Mutating a nanobody against a translation initiation inhibitor

The target is a translation initiation inhibitor from the Terrabacteria group, possibly a single domain of it: MSTVTHLNPPELHSSPAYSQATVAEAGRTLYIGGQNGTDRDGVITGGIAEQTAQALRNVLTLLAAAGAGPEHVARLNVYLAAHVDPAEAYAATGPVWGPHPTAVTVLRVAGLGRPEALVEIEATAALG

The starting nanobody, numbered sequentially rather than by an antibody scheme, is: EVQLVESGGGLVQAGGSLRLSCVASGITISNNVIAWYRQPPGNERDWVATIYKDRTFYADSVKGRFTVSRDNAKNTLYLQMNSLEPEDTATYYCWDYNNEIWGQGTLVTVSS

Every structure and outcome here is a computed prediction, and nothing comes from a binding measurement.

1. We begin in the nanobody's CDR3 with Tyr97Val, a predicted loss. Tyrosine rests against the target's helical Ala87 and Tyr90, while the shorter valine reaches only Tyr90. Other contacts go too, including the salt bridge from binder Lys53 to target Asp85 and the hydrogen bond from binder Glu100 to target Ser15, so the ring may help seat the whole nanobody. The starting design remains our incumbent, the best so far, on which each new mutation is made.

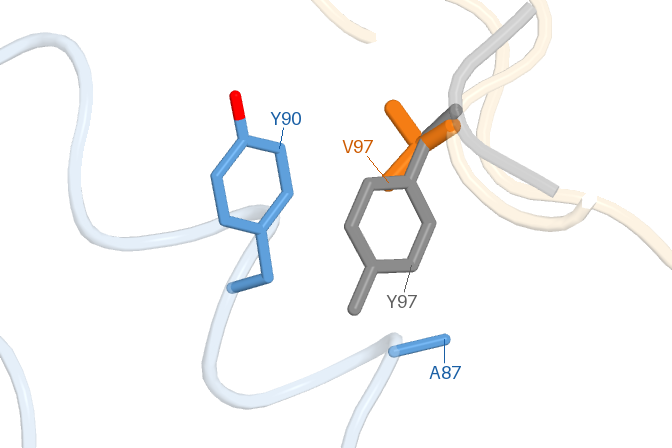
Tyr97Val is shown with the old side chain in gray, the new one in orange, and target Ala87 and Tyr90 in blue. Dashes in these pictures mark polar contacts in a single prediction; the text counts only contacts that most of the models share.

2. Arg55Lys, in CDR2, leaves the prediction essentially unchanged. Lysine makes the same salt bridges to target Glu50 and Glu88 that arginine does, which suggests that either long, positive side chain suits this acidic patch. We keep arginine.

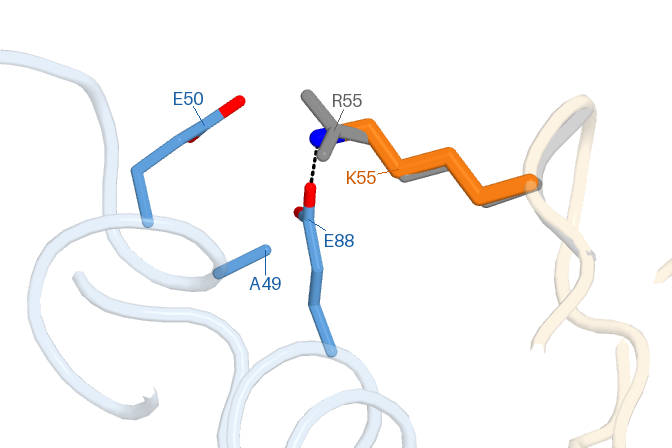
Arg55Lys appears beside target Ala49, Glu50 and Glu88.

3. Also in CDR2, Tyr52Trp brings a large predicted loss. Tyrosine hydrogen-bonds to target Asp85 and lies against that residue, Ala87 and Glu88. With tryptophan, the nanobody cannot be placed reliably. The larger ring may not fit, but we have no dependable contacts to check that against.

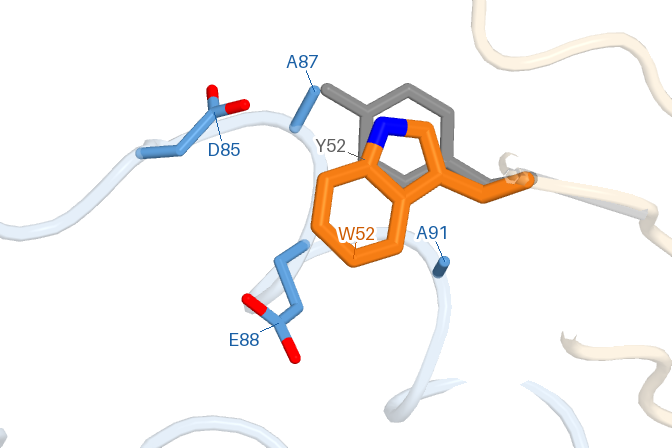
Tyr52Trp is drawn with target Asp85, Ala87, Glu88 and Ala91.

4. This step tries Tyr58Leu in CDR2, and the predicted effect is neutral. Either side chain only grazes target Pro95, so there seems little at stake. The incumbent stays.

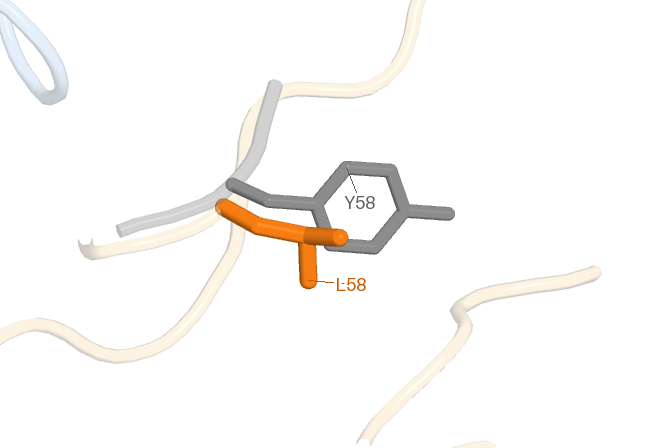
Tyr58Leu is shown with no target residue near enough to draw.

5. Back in CDR3, Tyr97Trp gives a predicted gain. Tryptophan meets the same target residues as tyrosine, Ala87 and Tyr90, so new partners do not explain the result. Its broader ring plausibly covers that surface more fully. Trp97 is carried forward in the new incumbent.

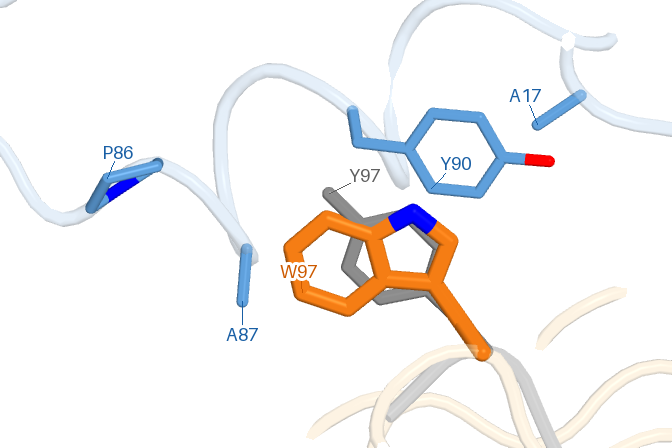
Tyr97Trp appears with target Ala17, Pro86, Ala87 and Tyr90.

6. For Glu100Tyr, further along CDR3, the predicted loss is large. In the incumbent, glutamate leans on His13 and hydrogen-bonds to Ser15, in a loop of the target. Tyrosine merely brushes that loop's Ser14, Ser15 and Tyr18, apparently trading a well-placed hydrogen bond acceptor for a ring with nowhere to settle.

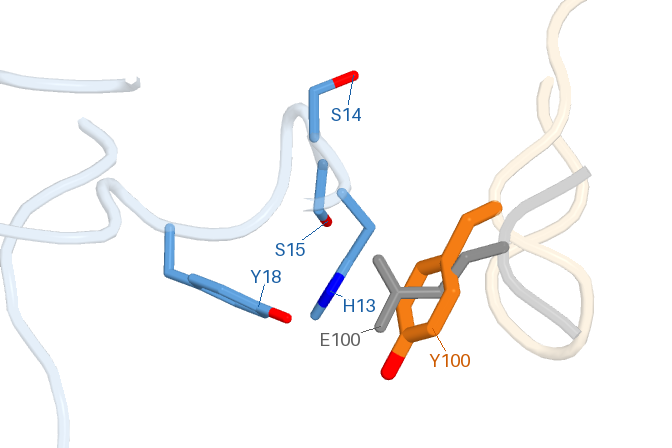
Glu100Tyr is shown by target His13, Ser14, Ser15 and Tyr18.

7. Tyr58Leu comes up again, now alongside Trp97, and makes no appreciable predicted difference. Contact with target Pro95 is marginal before and after, as we would expect at the rim of an interface. Tyr58 is retained.

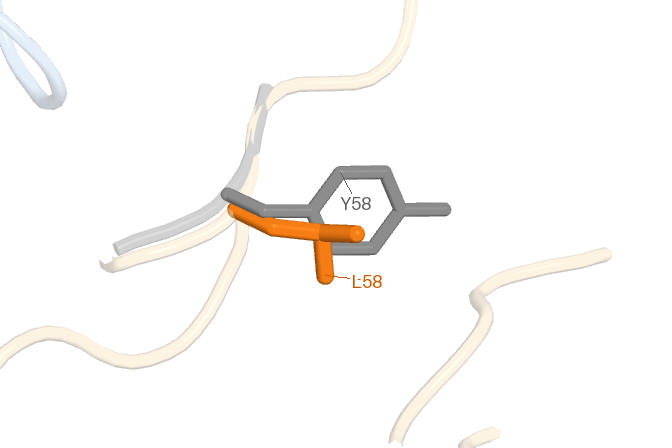
Tyr58Leu appears without target residues, none being close enough to draw.

8. Arg55Tyr in CDR2 produces a large predicted loss. Tyrosine touches target Glu88 and hydrogen-bonds to it, but arginine's salt bridges to Glu50 and Glu88 are gone. Since lysine is tolerated here, positive charge looks like the property that matters.

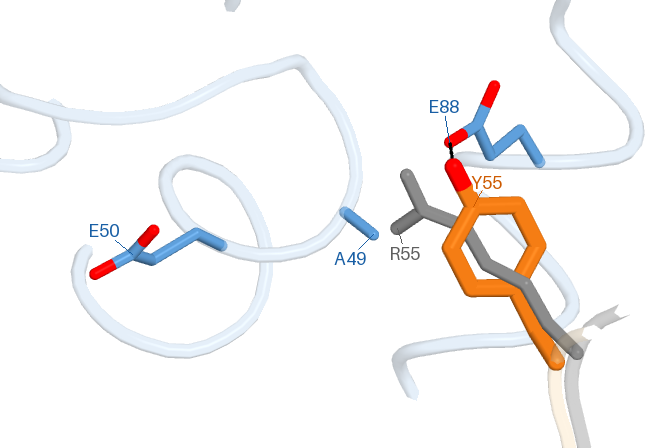
Arg55Tyr is drawn near target Ala49, Glu50 and Glu88.

9. With Glu100Leu in CDR3, we see a large predicted loss. Leucine preserves the contact with target His13, but its hydrocarbon side chain cannot hydrogen-bond to Ser15. Packing alone seems a poor substitute at this polar stretch of the loop.

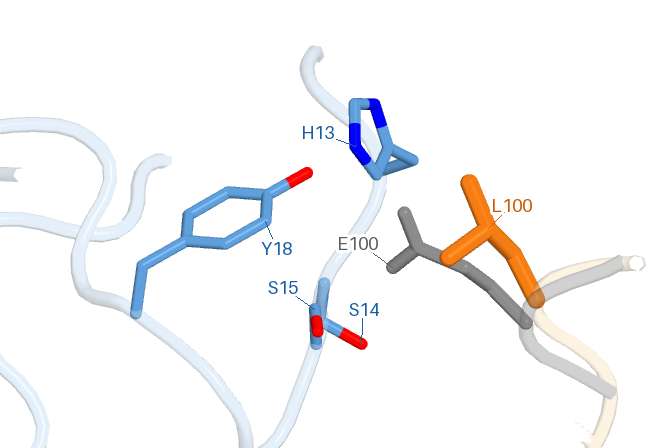
Glu100Leu appears with target His13, Ser14, Ser15 and Tyr18.

10. Tyr52Phe removes just a hydroxyl from CDR2, and the result is a large predicted loss. The ring still lies against target Ala87 and Glu88, and now Ala91. Target Asp85, however, loses its hydrogen bond from this position and its salt bridge with binder Lys53. The hydroxyl probably helps organize the polar contacts around that aspartate.

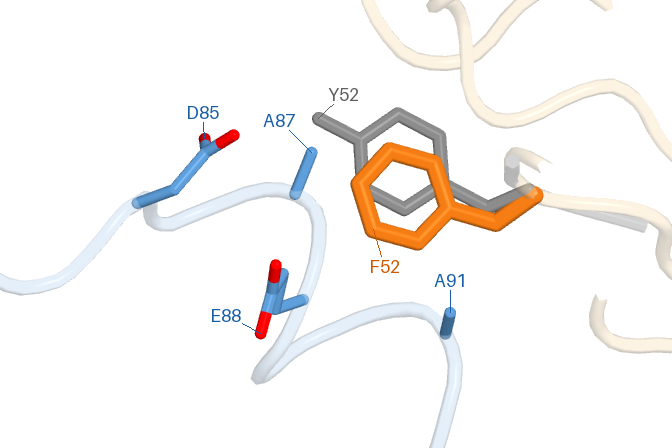
Tyr52Phe is shown among target Asp85, Ala87, Glu88 and Ala91.

11. At the same position, Tyr52Lys is a predicted loss. A positive charge might seem a natural partner for target Asp85 and Glu88, which tyrosine contacts. Yet lysine finds no lasting partner, and the nanobody sits differently on the target, so this is more than a local exchange of contacts.

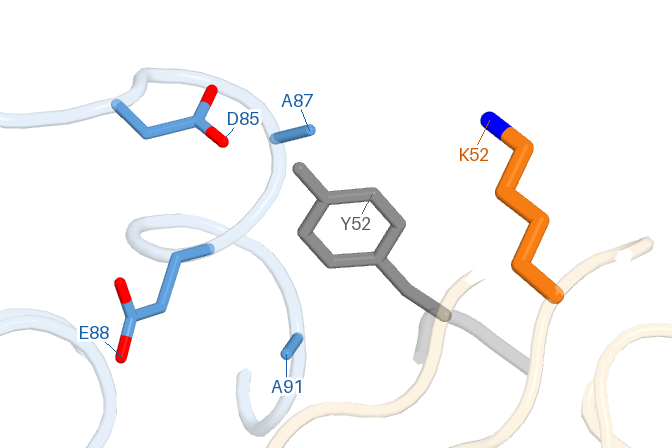
Tyr52Lys is drawn beside target Asp85, Ala87, Glu88 and Ala91.

12. The CDR2 mutation Phe57Arg leads to a large predicted loss. Phenylalanine covers a nonpolar helical patch formed by target Ala91, Ala92 and Pro95. A charged side chain would presumably be ill suited there, although the mutant yields no trustworthy arrangement to inspect.

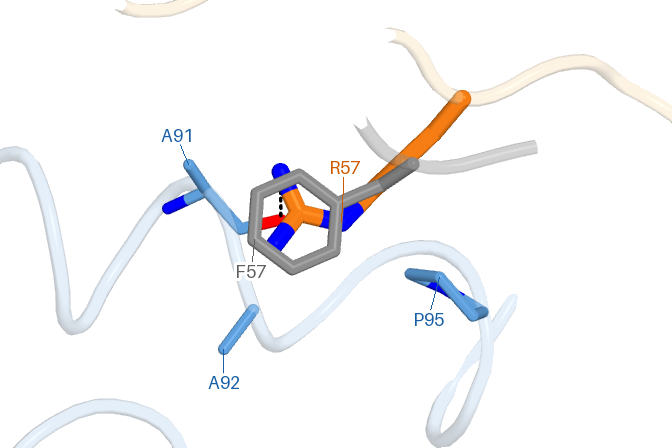
Phe57Arg appears next to target Ala91, Ala92 and Pro95.

13. Returning to CDR3, Trp97Leu carries a large predicted loss. Leucine keeps contact with target Tyr90 but gives up Ala87, and binder Glu100 loses its hydrogen bond to target Ser15. Valine has these same effects in the first step, which argues that the position needs the reach of an aromatic ring.

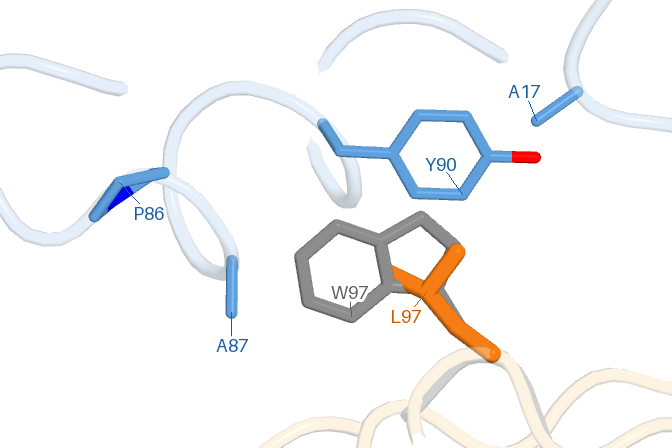
Trp97Leu is shown with target Ala17, Pro86, Ala87 and Tyr90.

14. Glu100Ile, in the same loop, comes out as a predicted loss. Isoleucine touches target His13 and Ser15 but cannot supply glutamate's hydrogen bond. Its contact with Ser15 may be why it costs less than leucine does. Glutamate stays.

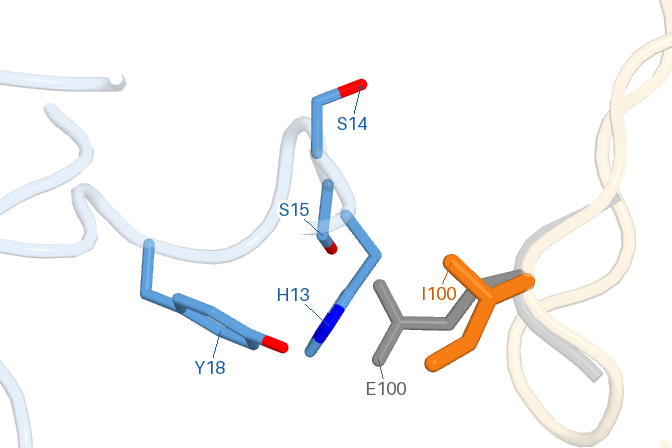
Glu100Ile is drawn by target His13, Ser14, Ser15 and Tyr18.

15. From Phe57Ile in CDR2 we get a large predicted loss. The ring that lies over target Ala91, Ala92 and Pro95 gives way to a smaller, branched side chain, and the modelled complex is too uncertain to read. Hydrophobicity is apparently not enough, and a broad, flat shape may be needed.

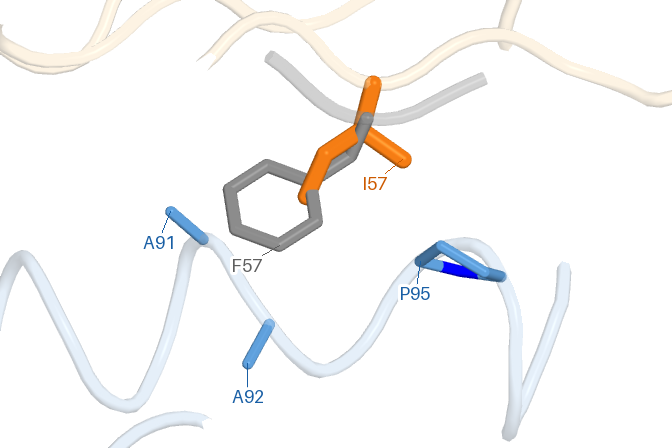
Phe57Ile is shown near target Ala91, Ala92 and Pro95.

16. We move to CDR1 for Val33Leu, a predicted gain. The incumbent's valine touches target Ala87 and Tyr90. Leucine keeps those partners and also reaches Ala91, a contact that valine makes in the starting design but no longer holds. The extra carbon probably fills the space against the helix better. Leu33 joins Trp97 in the incumbent.

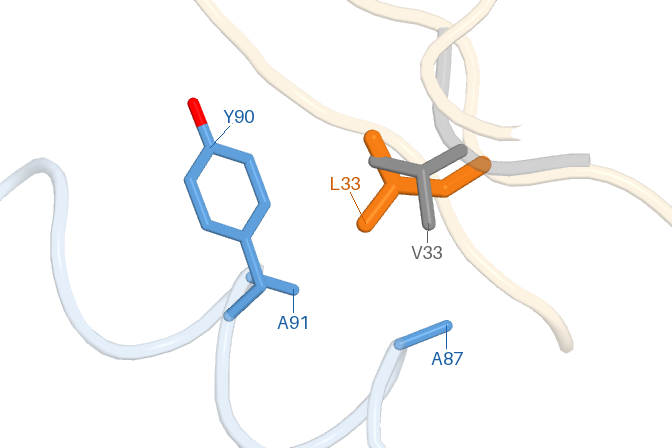
Val33Leu appears with target Ala87, Tyr90 and Ala91.

17. Asn98Phe in CDR3 is predicted to be about even with the incumbent. Neither side chain engages the target in any sustained way, even though binder Trp97 is next door. The added ring seems to have nothing to cover, and we keep asparagine.

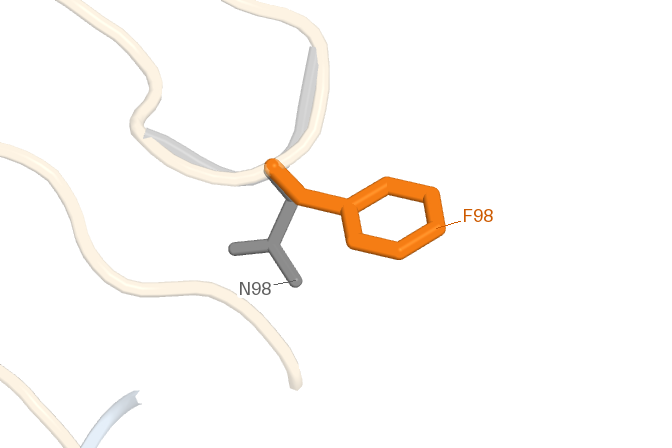
Asn98Phe is shown with no target residue within drawing range.

18. In CDR2, Tyr52Gln results in a large predicted loss. Glutamine can donate hydrogen bonds, but here it settles against target Ala87, Glu88 and Ala91 and misses tyrosine's partner, Asp85. Binder Glu100 also lets go of target His13 and Ser15, suggesting that the disturbance spreads across the interface.

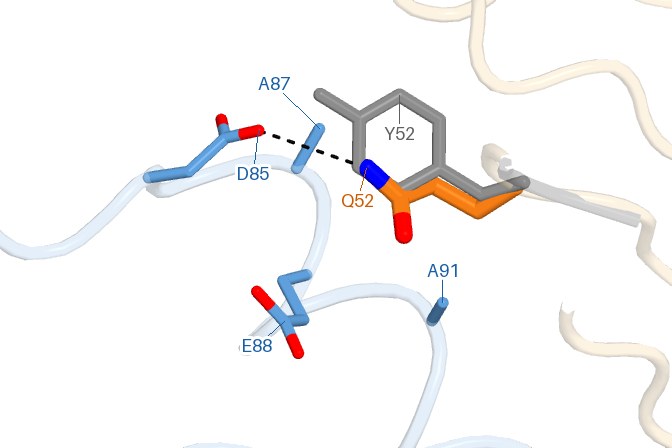
Tyr52Gln is drawn among target Asp85, Ala87, Glu88 and Ala91.

19. Phe57Tyr adds a hydroxyl in CDR2 and yields a predicted gain. The ring still covers target Ala91, Ala92 and Pro95, which fits the apparent need for an aromatic here. No new hydrogen bond to the target appears, so the contacts leave the gain itself unexplained. Tyr57 enters the incumbent.

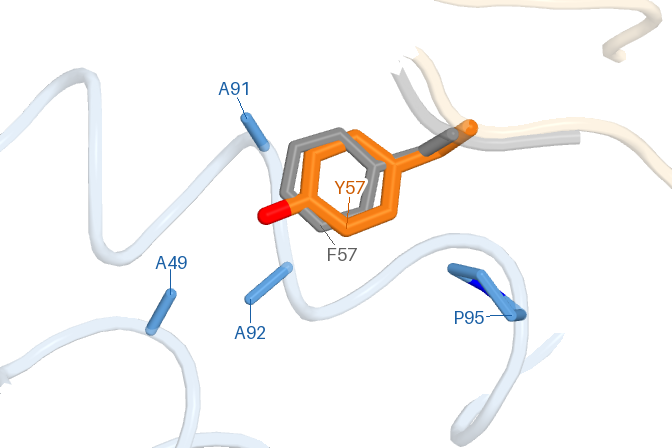
Phe57Tyr appears beside target Ala49, Ala91, Ala92 and Pro95.

The best design overall combines Val33Leu, Phe57Tyr and Tyr97Trp, with a large predicted gain over the start and a confidently modelled interface. Its sequence is: EVQLVESGGGLVQAGGSLRLSCVASGITISNNLIAWYRQPPGNERDWVATIYKDRTYYADSVKGRFTVSRDNAKNTLYLQMNSLEPEDTATYYCWDWNNEIWGQGTLVTVSS

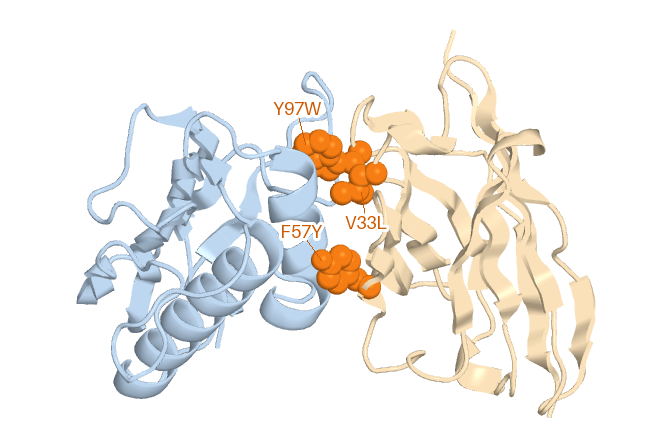
The final complex has the target in pale blue, the binder in pale orange, and side chains that differ from the start as orange spheres.

So what does this target want? Along its helical surface from Pro86 to Pro95, the predictions favor generous nonpolar coverage, supplied by binder Leu33, Tyr57 and Trp97. Each is a modest enlargement that keeps the character of the original residue. The binder's Tyr37, Trp47, Thr50, Trp95 and Trp102 add packing against this helix or target Pro16, although no step tests them.

Around that surface, the predictions favor specific polar partners. Binder position 52 does best with tyrosine, whose hydroxyl reaches target Asp85 beside the salt bridge from binder Lys53. Position 55 calls for arginine or lysine near target Glu50 and Glu88; in the final model, Arg55 pairs with Glu50 while Lys53 takes up Glu88. Binder position 100 does best with glutamate, which ends up hydrogen-bonded to target His13 and Ser15.

The predictions argue against replacing Tyr52, removing the charge at 55, putting a hydrophobic or aromatic residue at 100, or giving up the rings at 57 and 97. At binder positions 58 and 98, which hardly meet the target, the mutations tried offer no predicted benefit.